The target is the UPF0312 protein SAS2572 from Staphylococcus aureus.

Target sequence: MTNFTFDGAHSSLEFQIKHLMVSKVKGSFDQFDVAVEGDINDFSTLKATATIIPSSINTKNEARDNHLKSGDFFGTDEFDKITFVTKSVSESKVVGDLTIKGITNEETFDVEFNGVSKNPMDGSQVTGVIVTGTINRENYGINFNQALETGGVMLGKDVKFEASAEFSISE

Starting nanobody, numbered sequentially along the chain: EVQVVESGGGLVQPGGSLRLSCAASGFPSSFTVEAMGWYRQAPGNQHERVAIIGIEGGTDYPDSVKGRFTISRDNAKNTGYLQMNSLKSEDTAVYYCATFLEGYSFYVKEYWGQGTQVTVSS

In silico complex, binder last:
């Protein structure tokens, strides 16, 4: 069994959504954690739980961030955690249950595993993964939008994300 | 007071070119022009979008003008431009600039200019 220690300082969770047809709103969740159990040498043994703090959302615009925390979006006063619990893990895919605003759906995301690196100076070992995907926010009850006088809607429904998670590992 | 001012319209022969300009001003520095668009209306018709550009340069055009019209913007001046080439008589219309201002939250305010006439006629 491998001991995994999440390295939040070298990890990130970023997202983007289309805005006004031709623009994108980009942001991050600055507080999240990933717990992993299993053997790094056998992906079929791996089980992971990601916990994201939605009130840590950061689009570099305070008023927008406050709106995103309101009941129009994440409702962080009532729902203080987003969770993803894996069902199966491979080098290229992860399947699991994503829970946002108390609504759970099974999602499949892409994985890029870059192996294990060993620091030759002190023997410490590091591993990491990049997870990417697209989430339809309306499947989680996040339906806020604005119809435009010029036609169309203000926000896209699909949220693209990239999570980069790094761990120190040991036996 | 937010102002949107178009210029550059006029009379041109078929196959000719015009360049329209749109300047947005009169809003607090905390606001951004997230998108700028050009819309046209011929007598008796509803308005039609002919181009839109986002703050990072993404664009969209309907098939009726694709390849002939090019939208651009200068973010430092909050000014947009529409280069119209290979003009046809069916391009004759009043052209309006619309700006999409965002200052706080996701709510967007749409501001329209007064319009500039483009006439394509021999």
């Amino acid at each position: 069994m491998t001991n995994f220690t999440f390295d939040g300082a070298h990890s990130s969770l970023e997202f983007q959504i289309k805005h006004l047809m031709v623009s994108k709103v980009k942001g991050s969740f600055d507080q999240f954690d990933v717990a992993v159990e299993g053997d790094i040498n056998d992906f079929s043994t791996l089980k992971a739980t990601a916990t994201i703090i939605p009130s840590s959302i950061n689009t570099k615009n305070e008023a927008r961030d406050n709106h995103l925390k309101s009941g129009d979006f994440f409702g962080t006063d009532e729902f203080d955690k987003i969770t993803f619990v894996t069902k199966s893990v491979s080098e290229s895919k992860v399947v699991g249950d994503l829970t946002i605003k108390g609504i759970t759906n099974e999602e499949t995301f892409d994985v890029e595993f870059n192996g294990v690196s060993k620091n030759p100076m002190d023997g410490s070992q590091v591993t990491g993964v990049i997870v990417t995907g697209t989430i339809n926010r309306e499947n989680y009850g996040i339906n806020f939008n604005q119809a435009l006088e010029t036609g169309g809607v203000m926000l896209g429904k699909d949220v693209k994300f990239e999570a980069s998670a790094e761990f120190s590992i040991s036996e | 007071e937010v102002q949107v001012v178009e210029s550059g319209g006029g009379l041109v022969q078929p196959g000719g070119s015009l360049r329209l300009s749109c300047a947005a001003s009169g809003f607090p520095s905390s606001f951004t022009v997230e998108a700028m668009g050009w819309y046209r209306q011929a007598p008796g018709n509803q308005h039609e979008r002919v181009a839109i550009i986002g703050i990072e340069g993404g664009t969209d055009y309907p098939d009726s003008v694709k390849g002939r019209f090019t939208i651009s913007r200068d973010n430092a001046k909050n000014t947009g431009y529409l280069q119209m080439n290979s003009l046809k008589s069916e391009d004759t219309a009043v052209y309006y600039c619309a700006t999409f201002l965002e200052g706080y939250s996701f709510y967007v305010k749409e501001y329209w200019g007064q319009g500039t006439q483009v006439t394509v006629s021999s």

All structures, and all verdicts on whether an edit strengthens, weakens or preserves binding, are computed rather than measured.

The first variant, A35I with E110Y, is a predicted loss for binding. In the parent sequence, A35 in CDR1 rests against target L20, while E110 in CDR3 hydrogen bonds to the backbone of target E149 and T150. Isoleucine may crowd the first site, and tyrosine lacks the carboxylate that suits the second, but the variant cannot be placed reliably on the target.

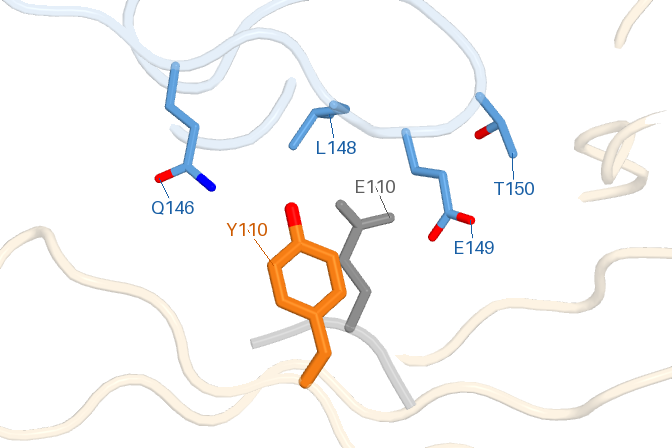
E110Y near target Q146, L148, E149 and T150, with the old side chain gray, the new one orange and target residues blue. Throughout, dashed lines are the polar contacts of just the one model drawn; the text goes by what most predictions agree on, which may be fewer bonds.

When F100L and E110Y are introduced, the modelled complex is weaker. F100 in CDR3 lies against target L20 and T150, a span that leucine may cover less well. The new arrangement is uncertain, and although E110Y appears in both losses, neither isolates it.

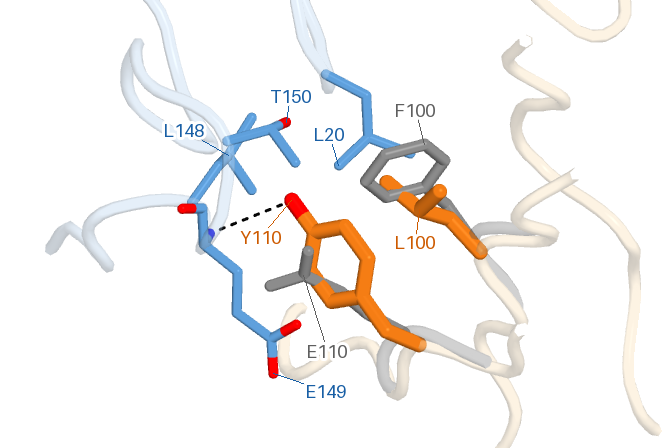
F100L and E110Y with target L20, L148, E149 and T150.

Against the target, the form with Y104I and E110D is predicted to perform worse than the parent sequence. Y104 in CDR3 only grazes target A63. Aspartate keeps the charge of E110 but is one carbon shorter, so it may fall short of the target backbone, though no dependable structure confirms this.

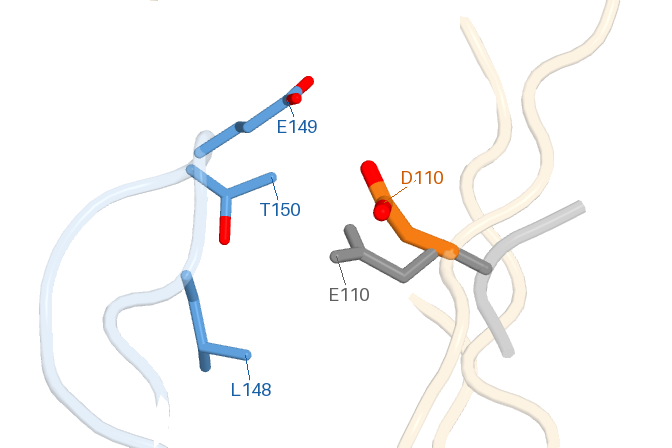
E110D beside target L148, E149 and T150.

G54L with Y104F registers as a large loss for computed binding. G54 in CDR2 sits at the edge of target V22 and S23. Leucine adds bulk and restricts the backbone, plausibly a greater disturbance than removing the hydroxyl of binder Y104, but the variant's contacts are unresolved.

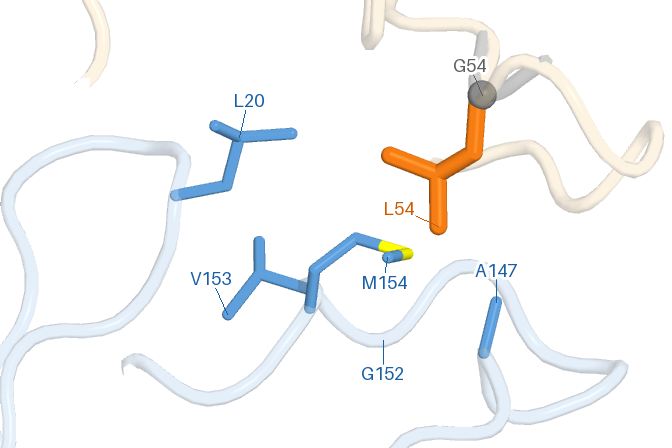
G54L with target L20, A147, G152, V153 and M154, the old binder laid onto the new pose.

With G54D and F106L in place, the complex is expected to be weaker. F106 in CDR3 nestles among target V25, R64, H67, L68, F73, M154 and L155. Leucine may underfill this largely hydrophobic pocket, or binder position 54 may again miss its glycine. The model is too uncertain to distinguish them.

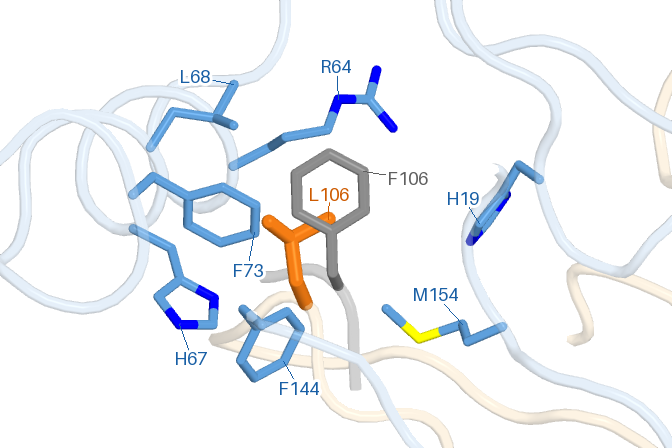
F106L among target H19, R64, H67, L68, F73, F144 and M154.

The form carrying S30T and E102Q performs slightly better than the parent sequence in the prediction. Position 30 in CDR1 has no lasting target contact before or after. In CDR3, E102 forms a salt bridge with target R64, whereas neutral Q102 merely brushes target H19 and R64. The contacts do not explain the gain. Both edits are carried forward.

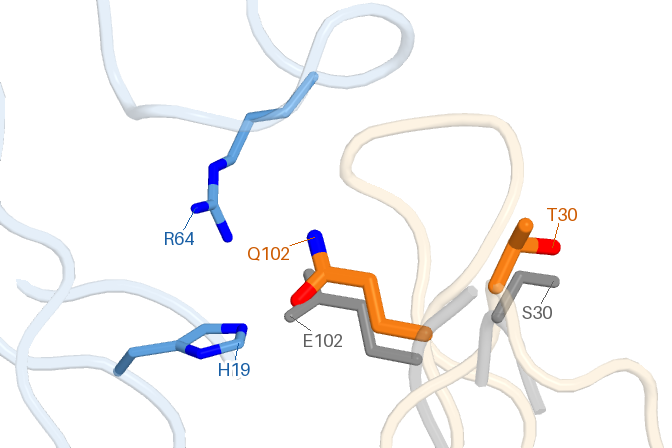
S30T and E102Q, shown with target H19 and R64.

I55R with Y107F amounts to a predicted loss for binding. In CDR2, I55 skims target S23, and arginine also approaches target K24, possibly an unfavorable pairing of positive charges. In CDR3, F107 keeps the tyrosine's contacts with target H67 and F144. Binder E34 and Q102 gain contacts, but F106 loses its backbone hydrogen bond to target H67 and its contact with target F144.

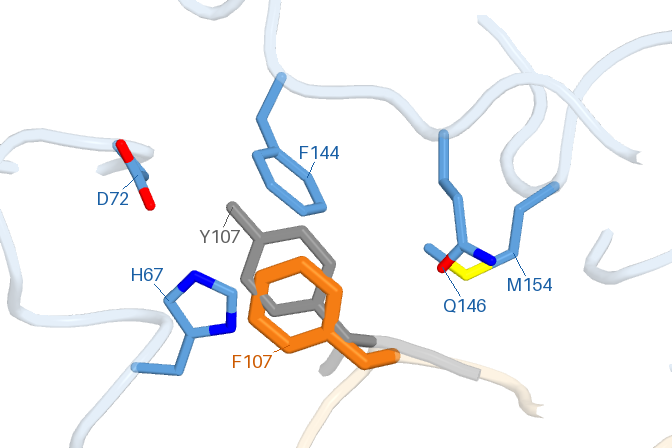
Y107F with target H67, D72, F144, Q146 and M154.

Introducing F106Y and V108H weakens the modelled complex. V108 in CDR3 normally meets target L20 and M154, and makes a backbone hydrogen bond with target Q146. Both edits bring polar groups to mostly nonpolar sites, a plausible cost, although no trustworthy placement emerges.

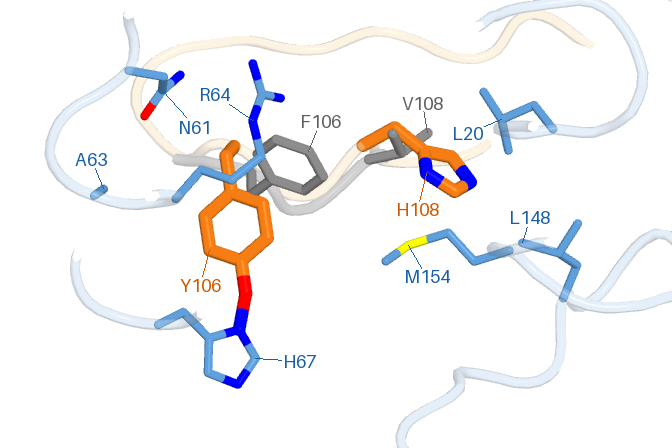
F106Y and V108H with target L20, N61, A63, R64, H67, L148 and M154, the old binder laid onto the new pose.

Against the target, the form with Q102E and Y107S is predicted to be on a par with the parent sequence, which is retained. The restored glutamate only grazes target H19 and R64, without regaining its salt bridge. Serine gives up the ring's contacts with target H67 and F144 and just reaches target Q146. Binder F106 also loses its links to target H67 and F144, but new contacts from binder Y104 to target A63 and binder S105 to target H67 may compensate.

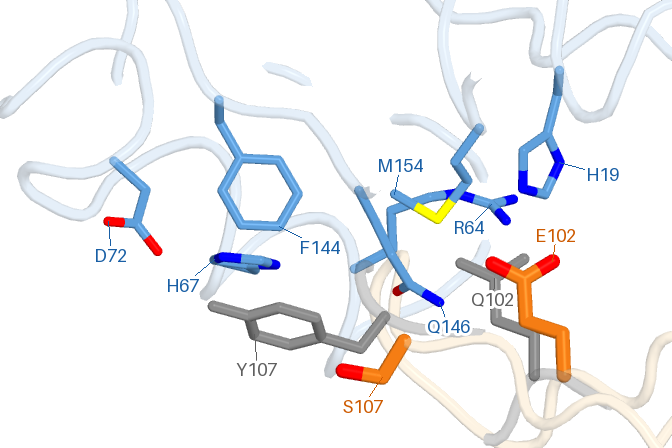
Q102E and Y107S with target H19, R64, H67, D72, F144, Q146 and M154.

I53F with Q102A counts as a loss for computed binding. I53 in CDR2 hardly reaches target V22, and binder Q102 has only glancing contact with target H19 and R64. A bulky ring might distort CDR2, but without a reliable structure the cause remains open.

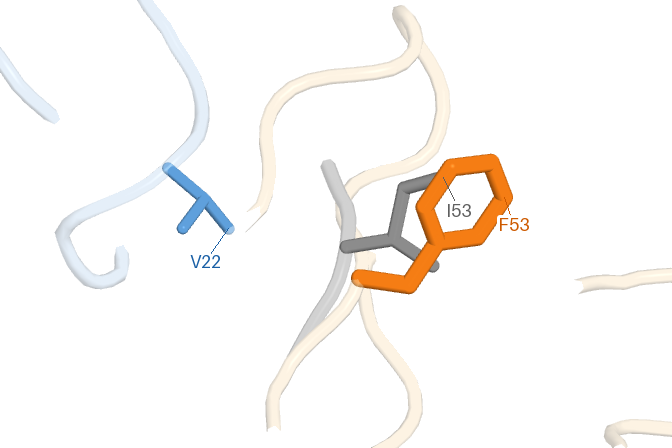
I53F near target V22.

When E34T and Y104I are introduced, the predicted complex is tighter. In CDR1, E34 contacts target H19 and makes a backbone hydrogen bond with target S23. Threonine instead leans on target L20, which may suit its methyl group, while binder position 104 still only brushes target A63. Binder F106 now meets target H19 and moves its backbone hydrogen bond there from target H67, which bonds to binder S105 instead. Neither edit can be credited alone, and both enter the parent sequence.

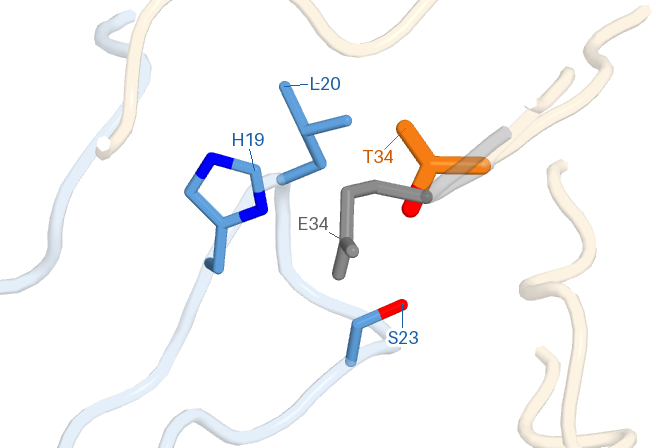
E34T with target H19, L20 and S23.

The form with G58N and I104P is expected to perform far worse than the parent sequence. In CDR2, N58 settles against target V22, which glycine only skimmed. P104 gains a hydrogen bond between its backbone and that of target R64, yet binder A35, F106 and Y107 lose their packing against target L20, H19 and H67, respectively. The rigid proline may be reshaping CDR3 at its neighbors' expense.

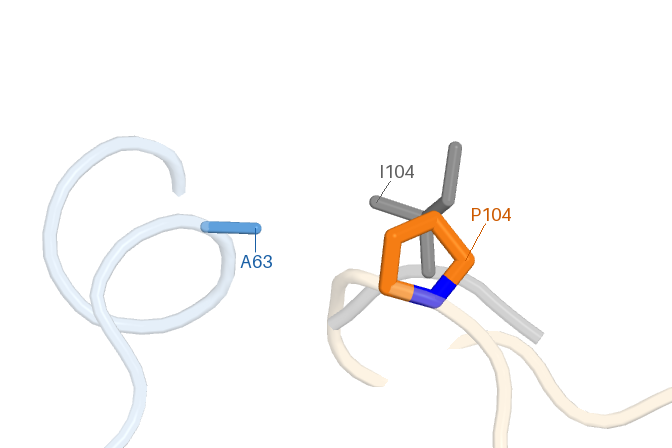
I104P beside target A63.

A35R with V108L is a large loss for predicted binding. Binder A35 and V108 both touch target L20, and longer side chains may not fit around it. The variant has no credible docking in which to check this.

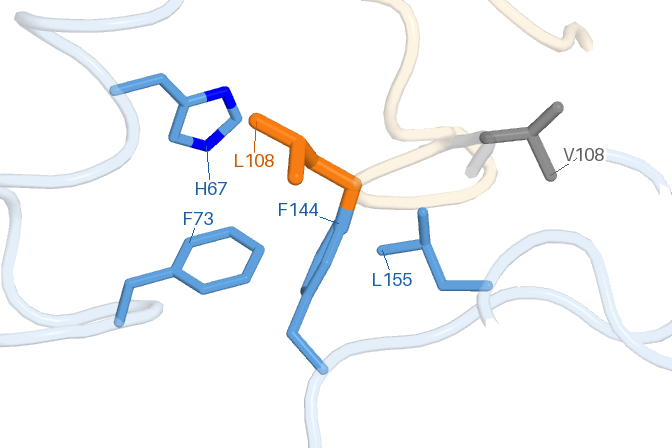
V108L with target H67, F73, F144 and L155, the old binder laid onto the new pose.

With I53M and V108S, the modelled complex is much weaker. Binder I53 is marginal to the interface, whereas serine removes the nonpolar surface that binder V108 offers target L20. That seems the likelier cost, though the new contacts cannot be established.

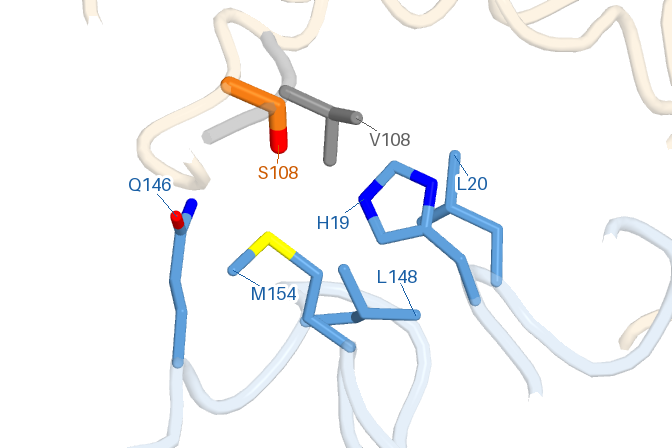
V108S with target H19, L20, Q146, L148 and M154.

Against the target, the form carrying I55H and V108H fares far worse than the parent sequence in the prediction. Binder I55 makes only light contact with target S23, while a polar ring at binder position 108 probably suits target L20 poorly. Again, the placement is too doubtful to settle the cause.

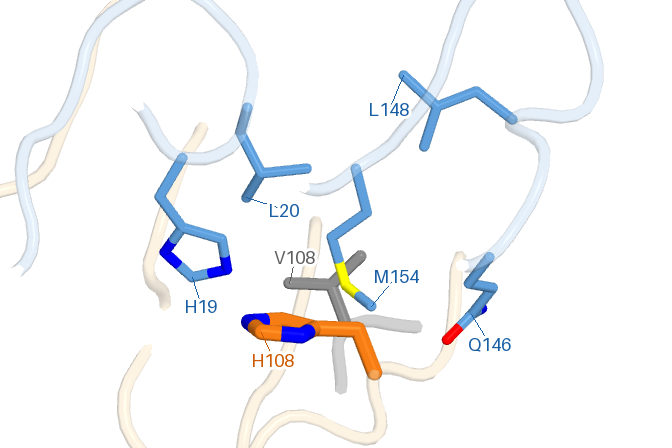
V108H with target H19, L20, Q146, L148 and M154.

P28A with G58N is a slight gain for computed binding. Position 28 in CDR1 makes no persistent target contact with either residue. Binder N58 again rests against target V22, perhaps offsetting the loss of the backbone hydrogen bond between binder V108 and target Q146. Since G58N is tolerated here, I104P probably caused the earlier large loss. P28A and G58N are both kept.

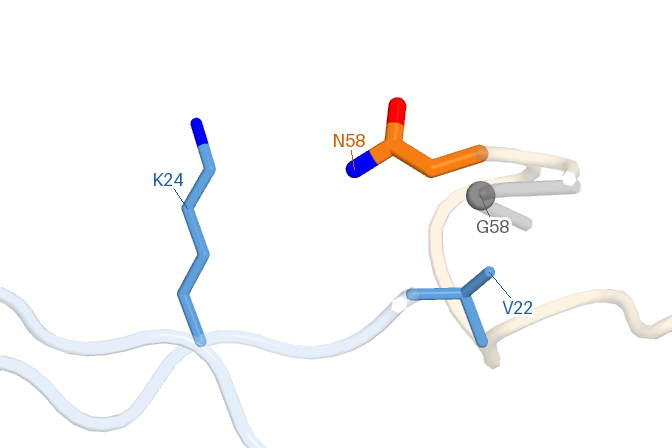
G58N with target V22 and K24.

The best design overall carries P28A, S30T, E34T, G58N, E102Q and Y104I. It is predicted to bind far better than the starting nanobody, with moderate confidence in the modelled interface.

Final sequence: EVQVVESGGGLVQPGGSLRLSCAASGFASTFTVTAMGWYRQAPGNQHERVAIIGIEGNTDYPDSVKGRFTISRDNAKNTGYLQMNSLKSEDTAVYYCATFLQGISFYVKEYWGQGTQVTVSS

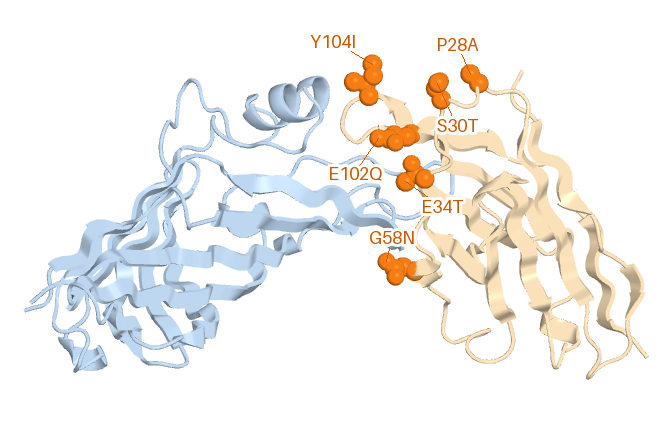
The final complex, with the target pale blue, the binder pale orange and side chains that differ from the start as orange spheres.

The predictions favor a binder that fills the hydrophobic pocket around target L68, F73 and M154 with phenylalanine at position 106, and surrounds target L20 with compact side chains at 34, 35 and 108 alongside the ring of F100. They also favor a full-length glutamate at binder position 110, reaching the backbone of target E149 and T150 despite the nearby negative charge. In support, binder Y39 and W112 meet target T150, binder R49 and D60 meet target M21, binder I52 and N58 cover target V22, and binder S105 hydrogen bonds to target H67. A salt bridge from binder position 102 and a ring at 107 appear dispensable.

Because the edits come in pairs, individual preferences remain inferences. In the binder, the predictions argue against bulk at 35, larger or polar side chains at 108, proline at 104, and replacement of G54, F106 or E110.